Q: What is the target, and where does the binder sit?

A: It is an ArsR-type helix-turn-helix domain protein. The binder, a nanobody, covers a site made of helices, neighbouring strands and loops.

Q: The target sequence is: MKIDEIKNCCNIELDEISRLKKLLSNSYDELEFNKKTEIFKAISDPTRLQILSLLTLRDLYVCEIMAVLDKPQSTISHHLNVLKNAGFIEGHKEGIWTLYGLKNPEILILIDKLCDPIQ

The starting nanobody is: QVQLVESGGGLVQAGDSLRLACAASGITFSDNYMGWFRQAPGKEREYIARINFNGRFIYYADSVKGRYTISRDNAKNTAYLQMNSLKPEDTANYYCAALVFDIIGNRLKPKYYWGQGTQVTVSS

Predicted starting complex, target first:
């Protein structure tokens, strides 16, 4: 909504809109907010949450993740790339195989806290 | 019932090395993450190193990377922190921690266990 449209709707608060824009600018780093958004997108998928939960228990090869979740390699590889690019997991090359593990296992604590108060 | 006991702290000179150990009991050691934290006087607790189940994935804080090495010996239920090239700013109380994921009510619940800490003092 443009400022002119707001003025026509509310008529009074142009100084308040300017003040709020300054407050947002002072408290908002667009690059940091976009980064946070990509992090949340990466865990907004039930398969990716299952992968993270498995990795809290053991480091796993792609073939093990495929077998446990009963999903094809292309699907699992896609999910692993999304999690890796967002910084949730790391890969360790062992010949032609890659072993995956959690970069920070505390993320599961944070996810749990976000979900616990919902009734 | 769960106990983590740190050892190896002390007073050393700048440039010296120390090796801290954390002996664990009352948990299945090979199923947990081991970590080291430190807290200097008047500062917040700092997470400085973490090692996963078999040591394949390791984290270091930038403040200690290249000088500290975390390791674990699952046969001895012990985690270690080798601290090299110590500086006066490394002076802190060092805490061992274990992060364990328990199944409670068909849910995977994280739980931290903490040691009592061991003091490391580095004089110039």
């Amino acid at each position: 909504m443009k400022i002119d449209e707001i003025k026509n709707c509310c008529n009074i608060e142009l100084d308040e809109i300017s003040r709020l824009k300054k407050l947002l600018s002072n408290s908002y780093d667009e690059l940091e907010f976009n980064k946070k958004t990509e992090i949340f997108k990466a865990i907004s998928d039930p398969t990716r949450l299952q992968i993270l939960s498995l990795l809290t228990l053991r480091d796993l090869y792609v073939c093990e993740i495929m077998a446990v979740l009963d999903k094809p390699q292309s699907t699992i590889s896609h999910h692993l790339n999304v999690l890796k690019n967002a910084g949730f997991i790391e890969g360790h090359k062992e010949g032609i195989w890659t072993l995956y593990g959690l970069k920070n296992p505390e993320i599961l604590i944070l996810i749990d806290k976000l979900c616990d108060p919902i009734q | 019932q769960v106990q983590l006991v740190e050892s190896g702290g002390g007073l050393v000179q700048a440039g010296d090395s120390l090796r801290l150990a954390c002996a664990a009991s009352g948990i299945t050691f090979s199923d947990n993450y081991m970590g080291w934290f430190r807290q200097a006087p008047g500062k917040e607790r700092e997470y400085i190193a973490r090692i996963n189940f078999n040591g394949r994935f390791i984290y270091y804080a930038d403040s200690v990377k290249g000088r500290y090495t975390i390791s674990r010996d699952n046969a001895k239920n012990t985690a270690y922190l080798q601290m090299n090239s110590l500086k006066p700013e490394d002076t802190a109380n060092y805490y061992c921690a274990a992060l364990v994921f328990d199944i409670i009510g068909n849910r995977l619940k994280p739980k931290y266990y903490w040691g009592q800490g061991t003091q490391v003092t580095v004089s110039s």

How do they meet?

A: All structures and binding effects here are computational predictions, not experimental measurements. Numbering is sequential along each chain, not by an antibody scheme. Binder Y33 in CDR1 and R50 in CDR2 meet target P105. Also in CDR2, F53 covers target T56 to R58, and F57 lies across the strands. CDR3 faces the helices, around target T56, I109 and D112. Each step mutates the best design so far, called the template.

Q: Do F53Y and N54P bring about stronger binding than the starting design's?

A: No, predicted binding weakens, so the template stays. Binder F53 rests against target T56, L57 and R58, while N54 grazes target D59. The variant cannot be placed reliably, and neither mutation can be blamed alone.

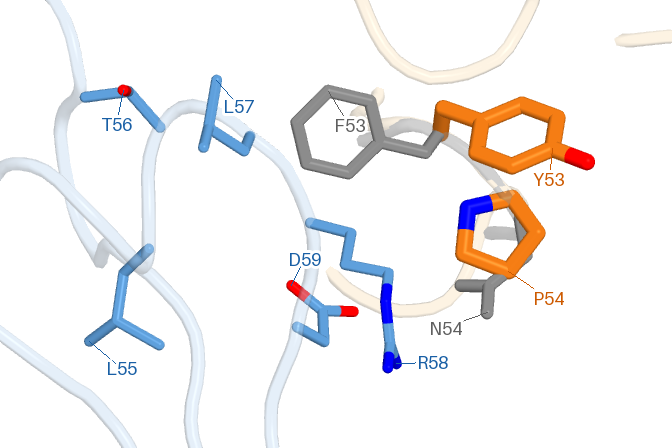
F53Y and N54P beside target L55 to D59, with old side chains gray, new ones orange and target residues blue. Each close-up shows one of several predicted models, with close polar atoms joined by dashes; the description keeps to bonds found in a majority of the models.

Q: Does Y33G make this a better or a worse binder?

A: A far worse one in the prediction, and it is dropped. The tyrosine lies against target P105, and with glycine no dependable complex emerges. Aromatic rings pack well on proline, so losing that surface probably matters.

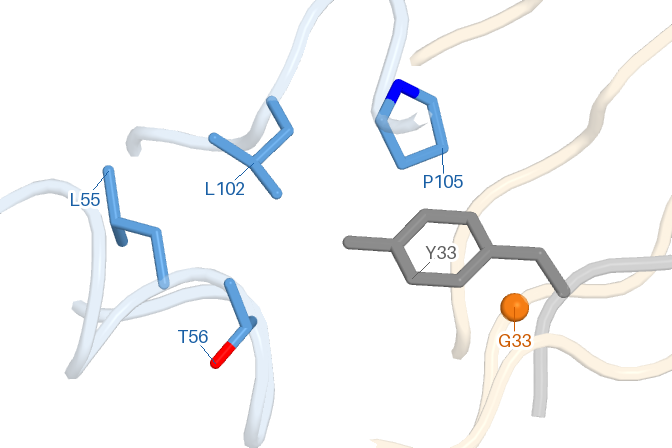
Y33G near target L55, T56, L102 and P105.

Q: Is R56V bad news for binding?

A: No, good news: predicted binding rises, and this becomes the template. Valine gives up arginine's salt bridge to target E94 but still meets target H92 and L99, and binder P110 gains contact with target D112. A compact nonpolar side chain seems to suit this strand surface.

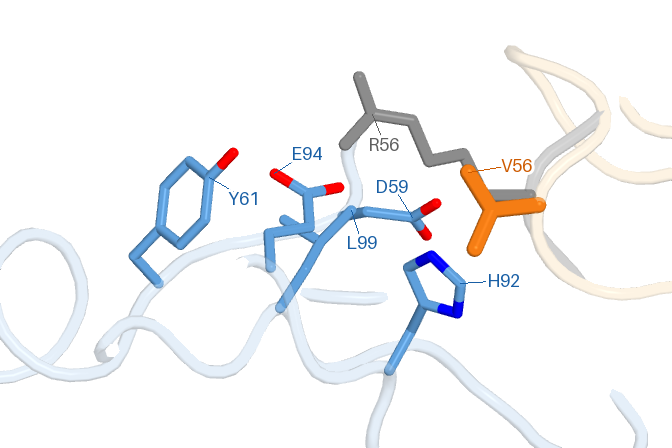
R56V beside target H92, E94 and L99.

Q: Do R50S and L108F strengthen binding over the template?

A: No, modelled binding weakens, and neither is kept. Serine loses arginine's hydrogen bond to the target K103 backbone and only brushes target P105. Binder F108 keeps target S53 but loses T56. Other contacts shift, with binder Y47 and Y59 reaching target N104 and binder F101 leaving P105. Shortening R50 may be the cost, but this step does not isolate it.

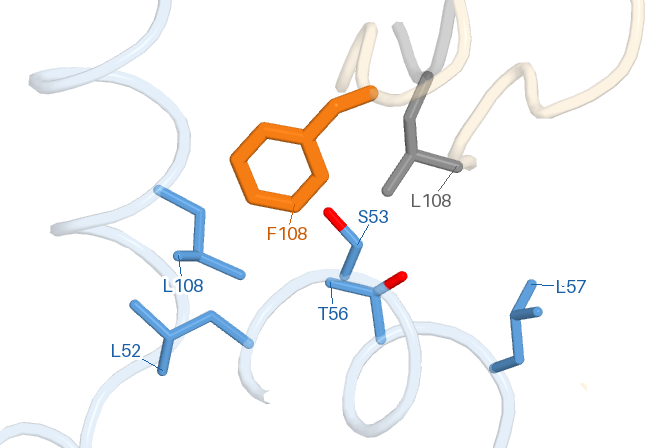
L108F near target L52, S53 and T56.

Q: Is the binder better or worse with F101L?

A: Far worse, as computed, so the template is unchanged. Binder F101 spans target T56, P105 and L108, while the leucine variant finds no trustworthy position. In this template, the smaller side chain may leave the space between the helices underfilled.

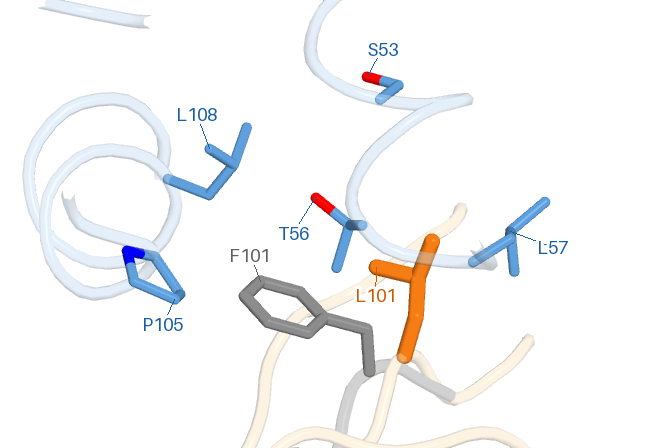
F101L among target T56, P105 and L108.

Q: Does V56K hurt?

A: Yes, predicted binding suffers, and valine stays. Lysine restores the salt bridge to target E94 and keeps target L99, but loses H92. Binder Y33 also loses a hydrogen bond to the target L55 backbone. Valine now beats both arginine and lysine, suggesting that pairing with E94 is worth little.

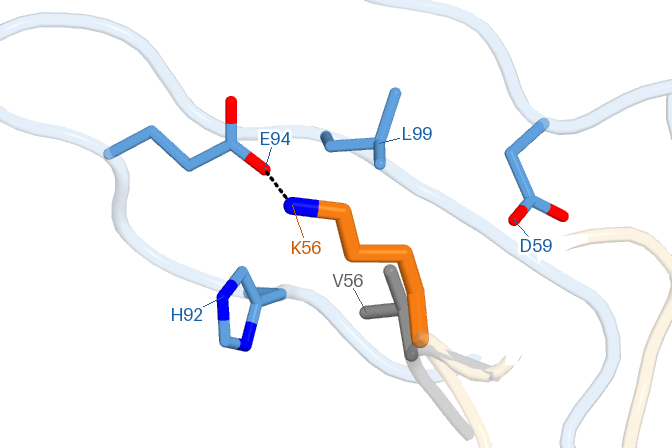
V56K beside target H92, E94 and L99.

Q: Do D31E and Y33W give stronger binding?

A: No, predicted binding about matches the template, which is retained. Neither acid at binder position 31 touches the target steadily. Tryptophan keeps target P105 and trades the L55 backbone hydrogen bond for contact with target L102. Either aromatic ring appears to serve.

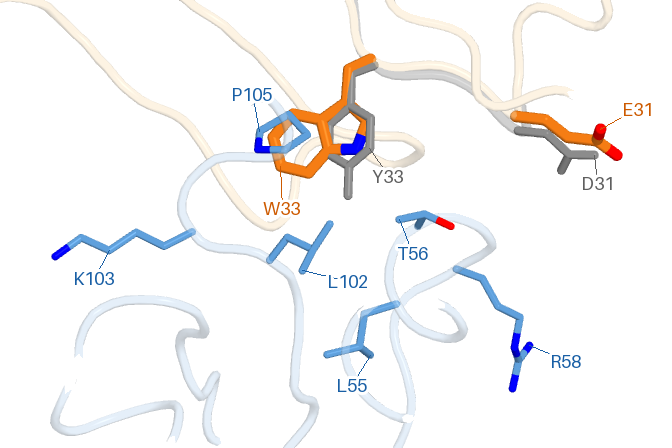
Y33W and D31E with target L55, R58, L102 and P105.

Q: Would R50N with Y112F make a better or a worse binder?

A: A much worse one, by prediction, and both are discarded. Binder R50 hydrogen-bonds to the target K103 backbone, and binder Y112 to target E106. Asparagine has less reach and phenylalanine lacks the hydroxyl, so both bonds may be lost, though there is no reliable structure to confirm it.

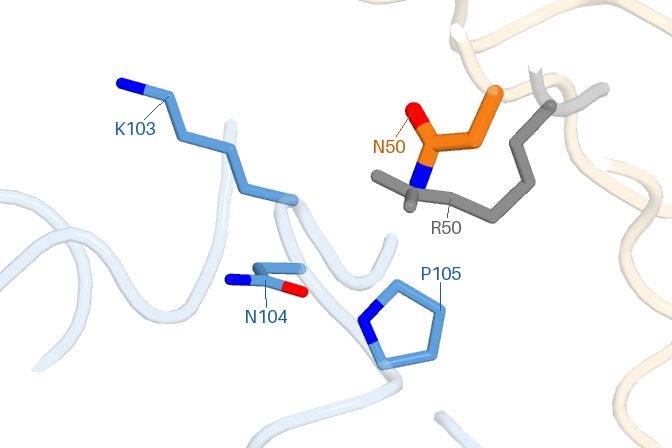
R50N near target K103, N104 and P105.

Q: Are N54S and P110I bad news?

A: No, computed binding improves, and both join the template. Serine hydrogen-bonds to target D59, which asparagine only grazes. Isoleucine keeps target I109 and exchanges proline's contact with D112 for target L108, a more natural nonpolar partner. Some contacts go, including binder L99 on target I109. Either mutation could account for the gain.

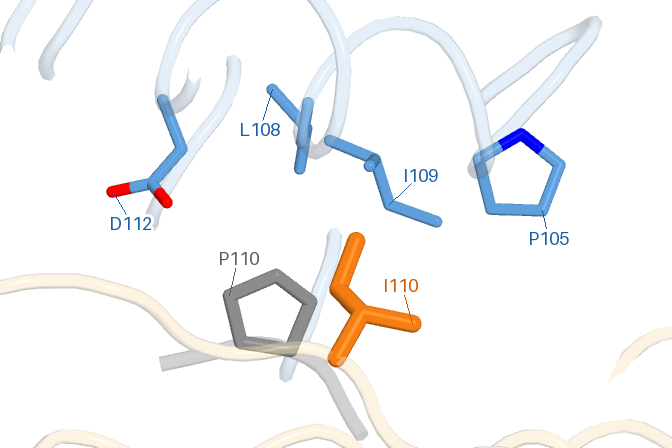
P110I beside target P105, L108, I109 and D112.

Q: Do R50L, F57A and L99V tighten binding?

A: No, predicted binding weakens sharply, and none is carried forward. In the template, binder R50 bonds to the target K103 backbone, binder L99 touches target P105, and binder F57 spreads over target D59, E90 to H92 and L99 to G101. The variant has no convincing placement. Losing the broad ring and the hydrogen bond is a plausible cause, but the effects cannot be separated.

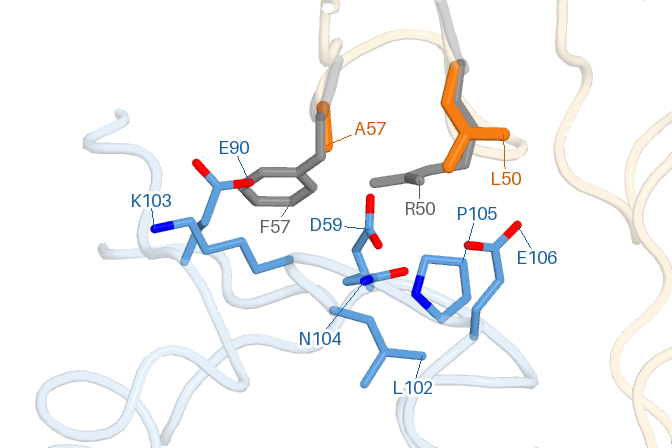
F57A and R50L, laid onto the template's pose, near target D59, E90, K103 and P105.

Q: Does R107H make a better or a worse binder?

A: Neither; expected binding stays comparable, so R107 remains. A salt bridge to target D116 gives way to a hydrogen bond to target D112, apparently an even trade on this acidic patch.

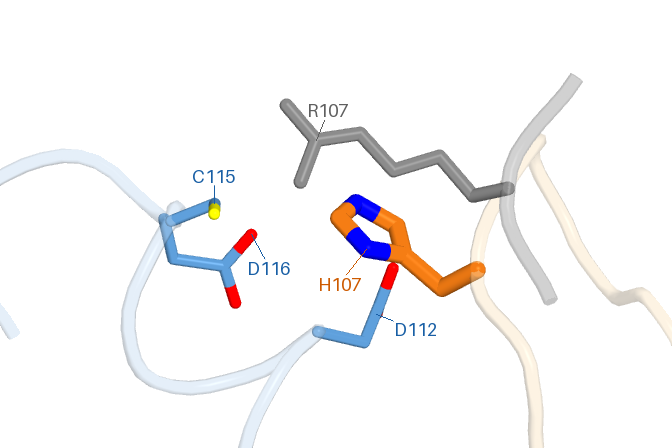
R107H beside target D112, C115 and D116.

Q: Are R50Y, F101M and R107P bad for binding?

A: Yes, modelled binding suffers greatly, and the template stands. The mutations replace the binder's hydrogen-bond donor to target K103, its ring against target T56 and P105, and its charged partner for target D116. Proline may also distort CDR3. With no dependable complex to inspect, the cause stays open.

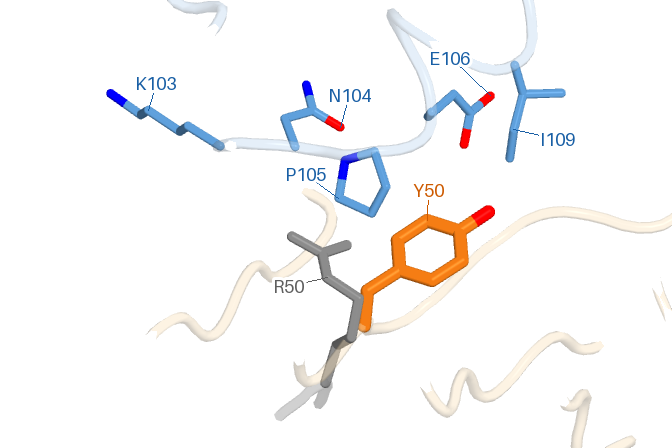
R50Y near target K103, N104, P105 and E106.

Q: Do F101L, L108F and K109L bring stronger binding than the template's?

A: Yes, stronger binding is predicted, and this is the new template. Binder L101 keeps target T56 and P105. Binder F108 holds target T56 and L108, adds L52 and S53, and forms a backbone hydrogen bond to target D112. Binder L109 gives up lysine's salt bridge to D112 and has no lasting contact, while binder I103 gains target S53 and T56.

Earlier, F101L loses alone and L108F loses alongside R50S, so context matters. Perhaps the larger F108 makes up for the smaller L101, since both meet target T56, but K109L and the intervening N54S and P110I could also contribute.

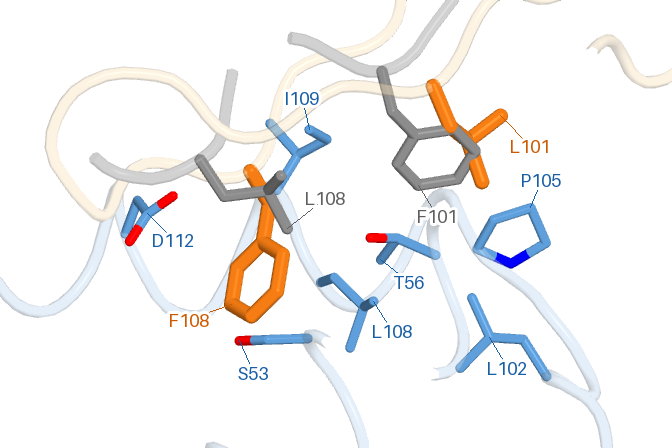
L108F and F101L among target S53, T56, P105, L108 and D112.

Q: Is the binder better or worse with Y33S, S54N and V56W?

A: Far worse in the prediction, and all are dropped. In the template, binder Y33 covers target P105, S54 bonds to target D59, and V56 sits on target H92 and L99. The variant cannot be positioned with confidence. Losing the ring echoes Y33G, and tryptophan may crowd the strands, but no mutation is isolated.

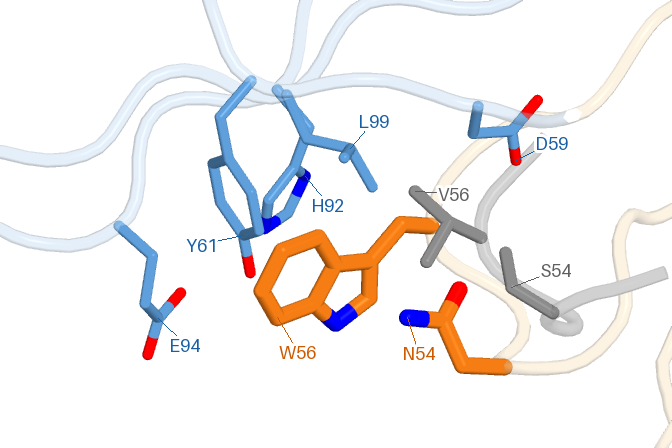
V56W and S54N near target D59, H92, E94 and L99.

Q: Are F53Y, F57M and L101V bad news?

A: Yes, computed binding falls steeply, so the template is kept. Binder Y53 gains a hydrogen bond to the target D59 backbone but leaves target T56 and L57. Methionine loses target G91 and L99, and valine loses target P105. Binder I103 also leaves target S53 and T56, and binder F108 loses its bond to D112. One new hydrogen bond seemingly cannot repay so much lost packing.

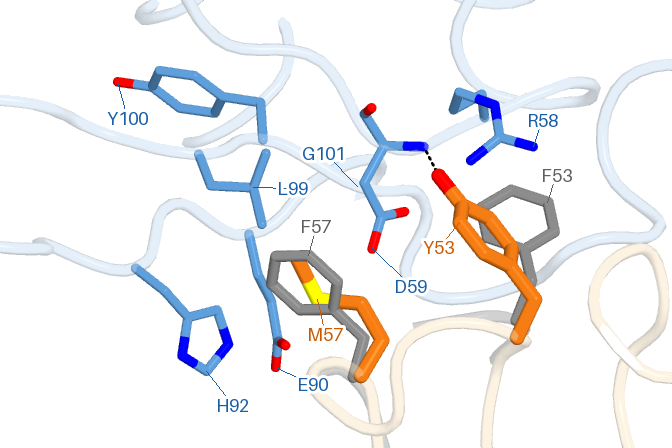
F57M and F53Y beside target R58, D59, E90, H92 and L99.

Q: Do L101G and L109I strengthen binding?

A: No, predicted binding becomes far weaker, and neither is adopted. Glycine loses target P105 and only skims T56 and L57, while binder F53 and I103 both come off target T56. Binder position 109 has no steady contact either way, so the missing side chain at 101 is the likelier cause.

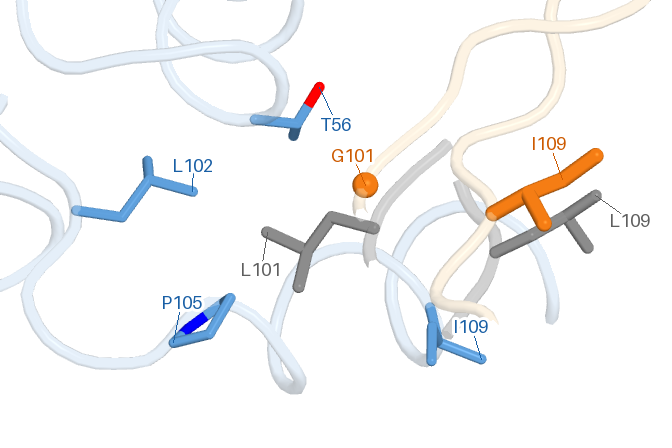
L101G and L109I near target T56, P105 and I109.

Q: Does L109F turn this into a better or a worse binder?

A: Neither; modelled binding is about the same, and leucine stays. Leucine makes no sustained contact and phenylalanine only brushes target I109, so this position appears peripheral.

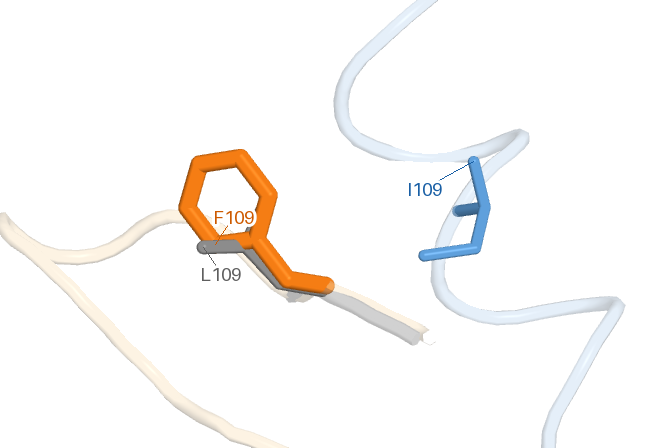
L109F beside target I109.

Q: Which design comes out best?

A: The one carrying N54S, R56V, F101L, L108F, K109L and P110I. It is predicted to bind far better than the start, with moderate confidence in its interface.

Its sequence is: QVQLVESGGGLVQAGDSLRLACAASGITFSDNYMGWFRQAPGKEREYIARINFSGVFIYYADSVKGRYTISRDNAKNTAYLQMNSLKPEDTANYYCAALVLDIIGNRFLIKYYWGQGTQVTVSS

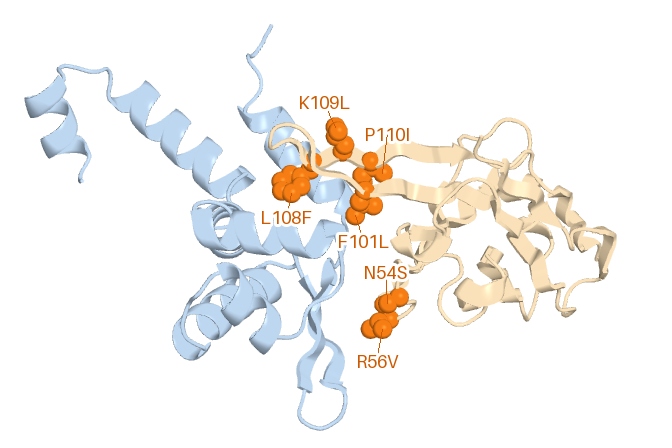
The final complex, with the target pale blue, the binder pale orange and side chains that differ from the start as orange spheres.

Q: What does this target want from a binder?

A: The predictions favor broad nonpolar packing with a few well-placed hydrogen bonds. On the strands and adjoining loop, that means binder F57 and F53, a compact V56, and N52 and S54 bonding to target D59. At target P105, they favor an aromatic ring at binder position 33, with R50 nearby reaching the target K103 backbone. Every R50 replacement loses, though always alongside other mutations.

On the helices, they favor binder L101, I103, F108 and I110 as a hydrophobic group, with Y112 bonding to target E106 and arginine or histidine at 107 facing the acidic patch. Binder positions 31 and 109 appear tolerant. The predictions argue against tiny side chains at 33 or 101, long positive ones at 56, and giving up packing for a single polar contact. Leucine at 101 is favored only together with the accompanying mutations.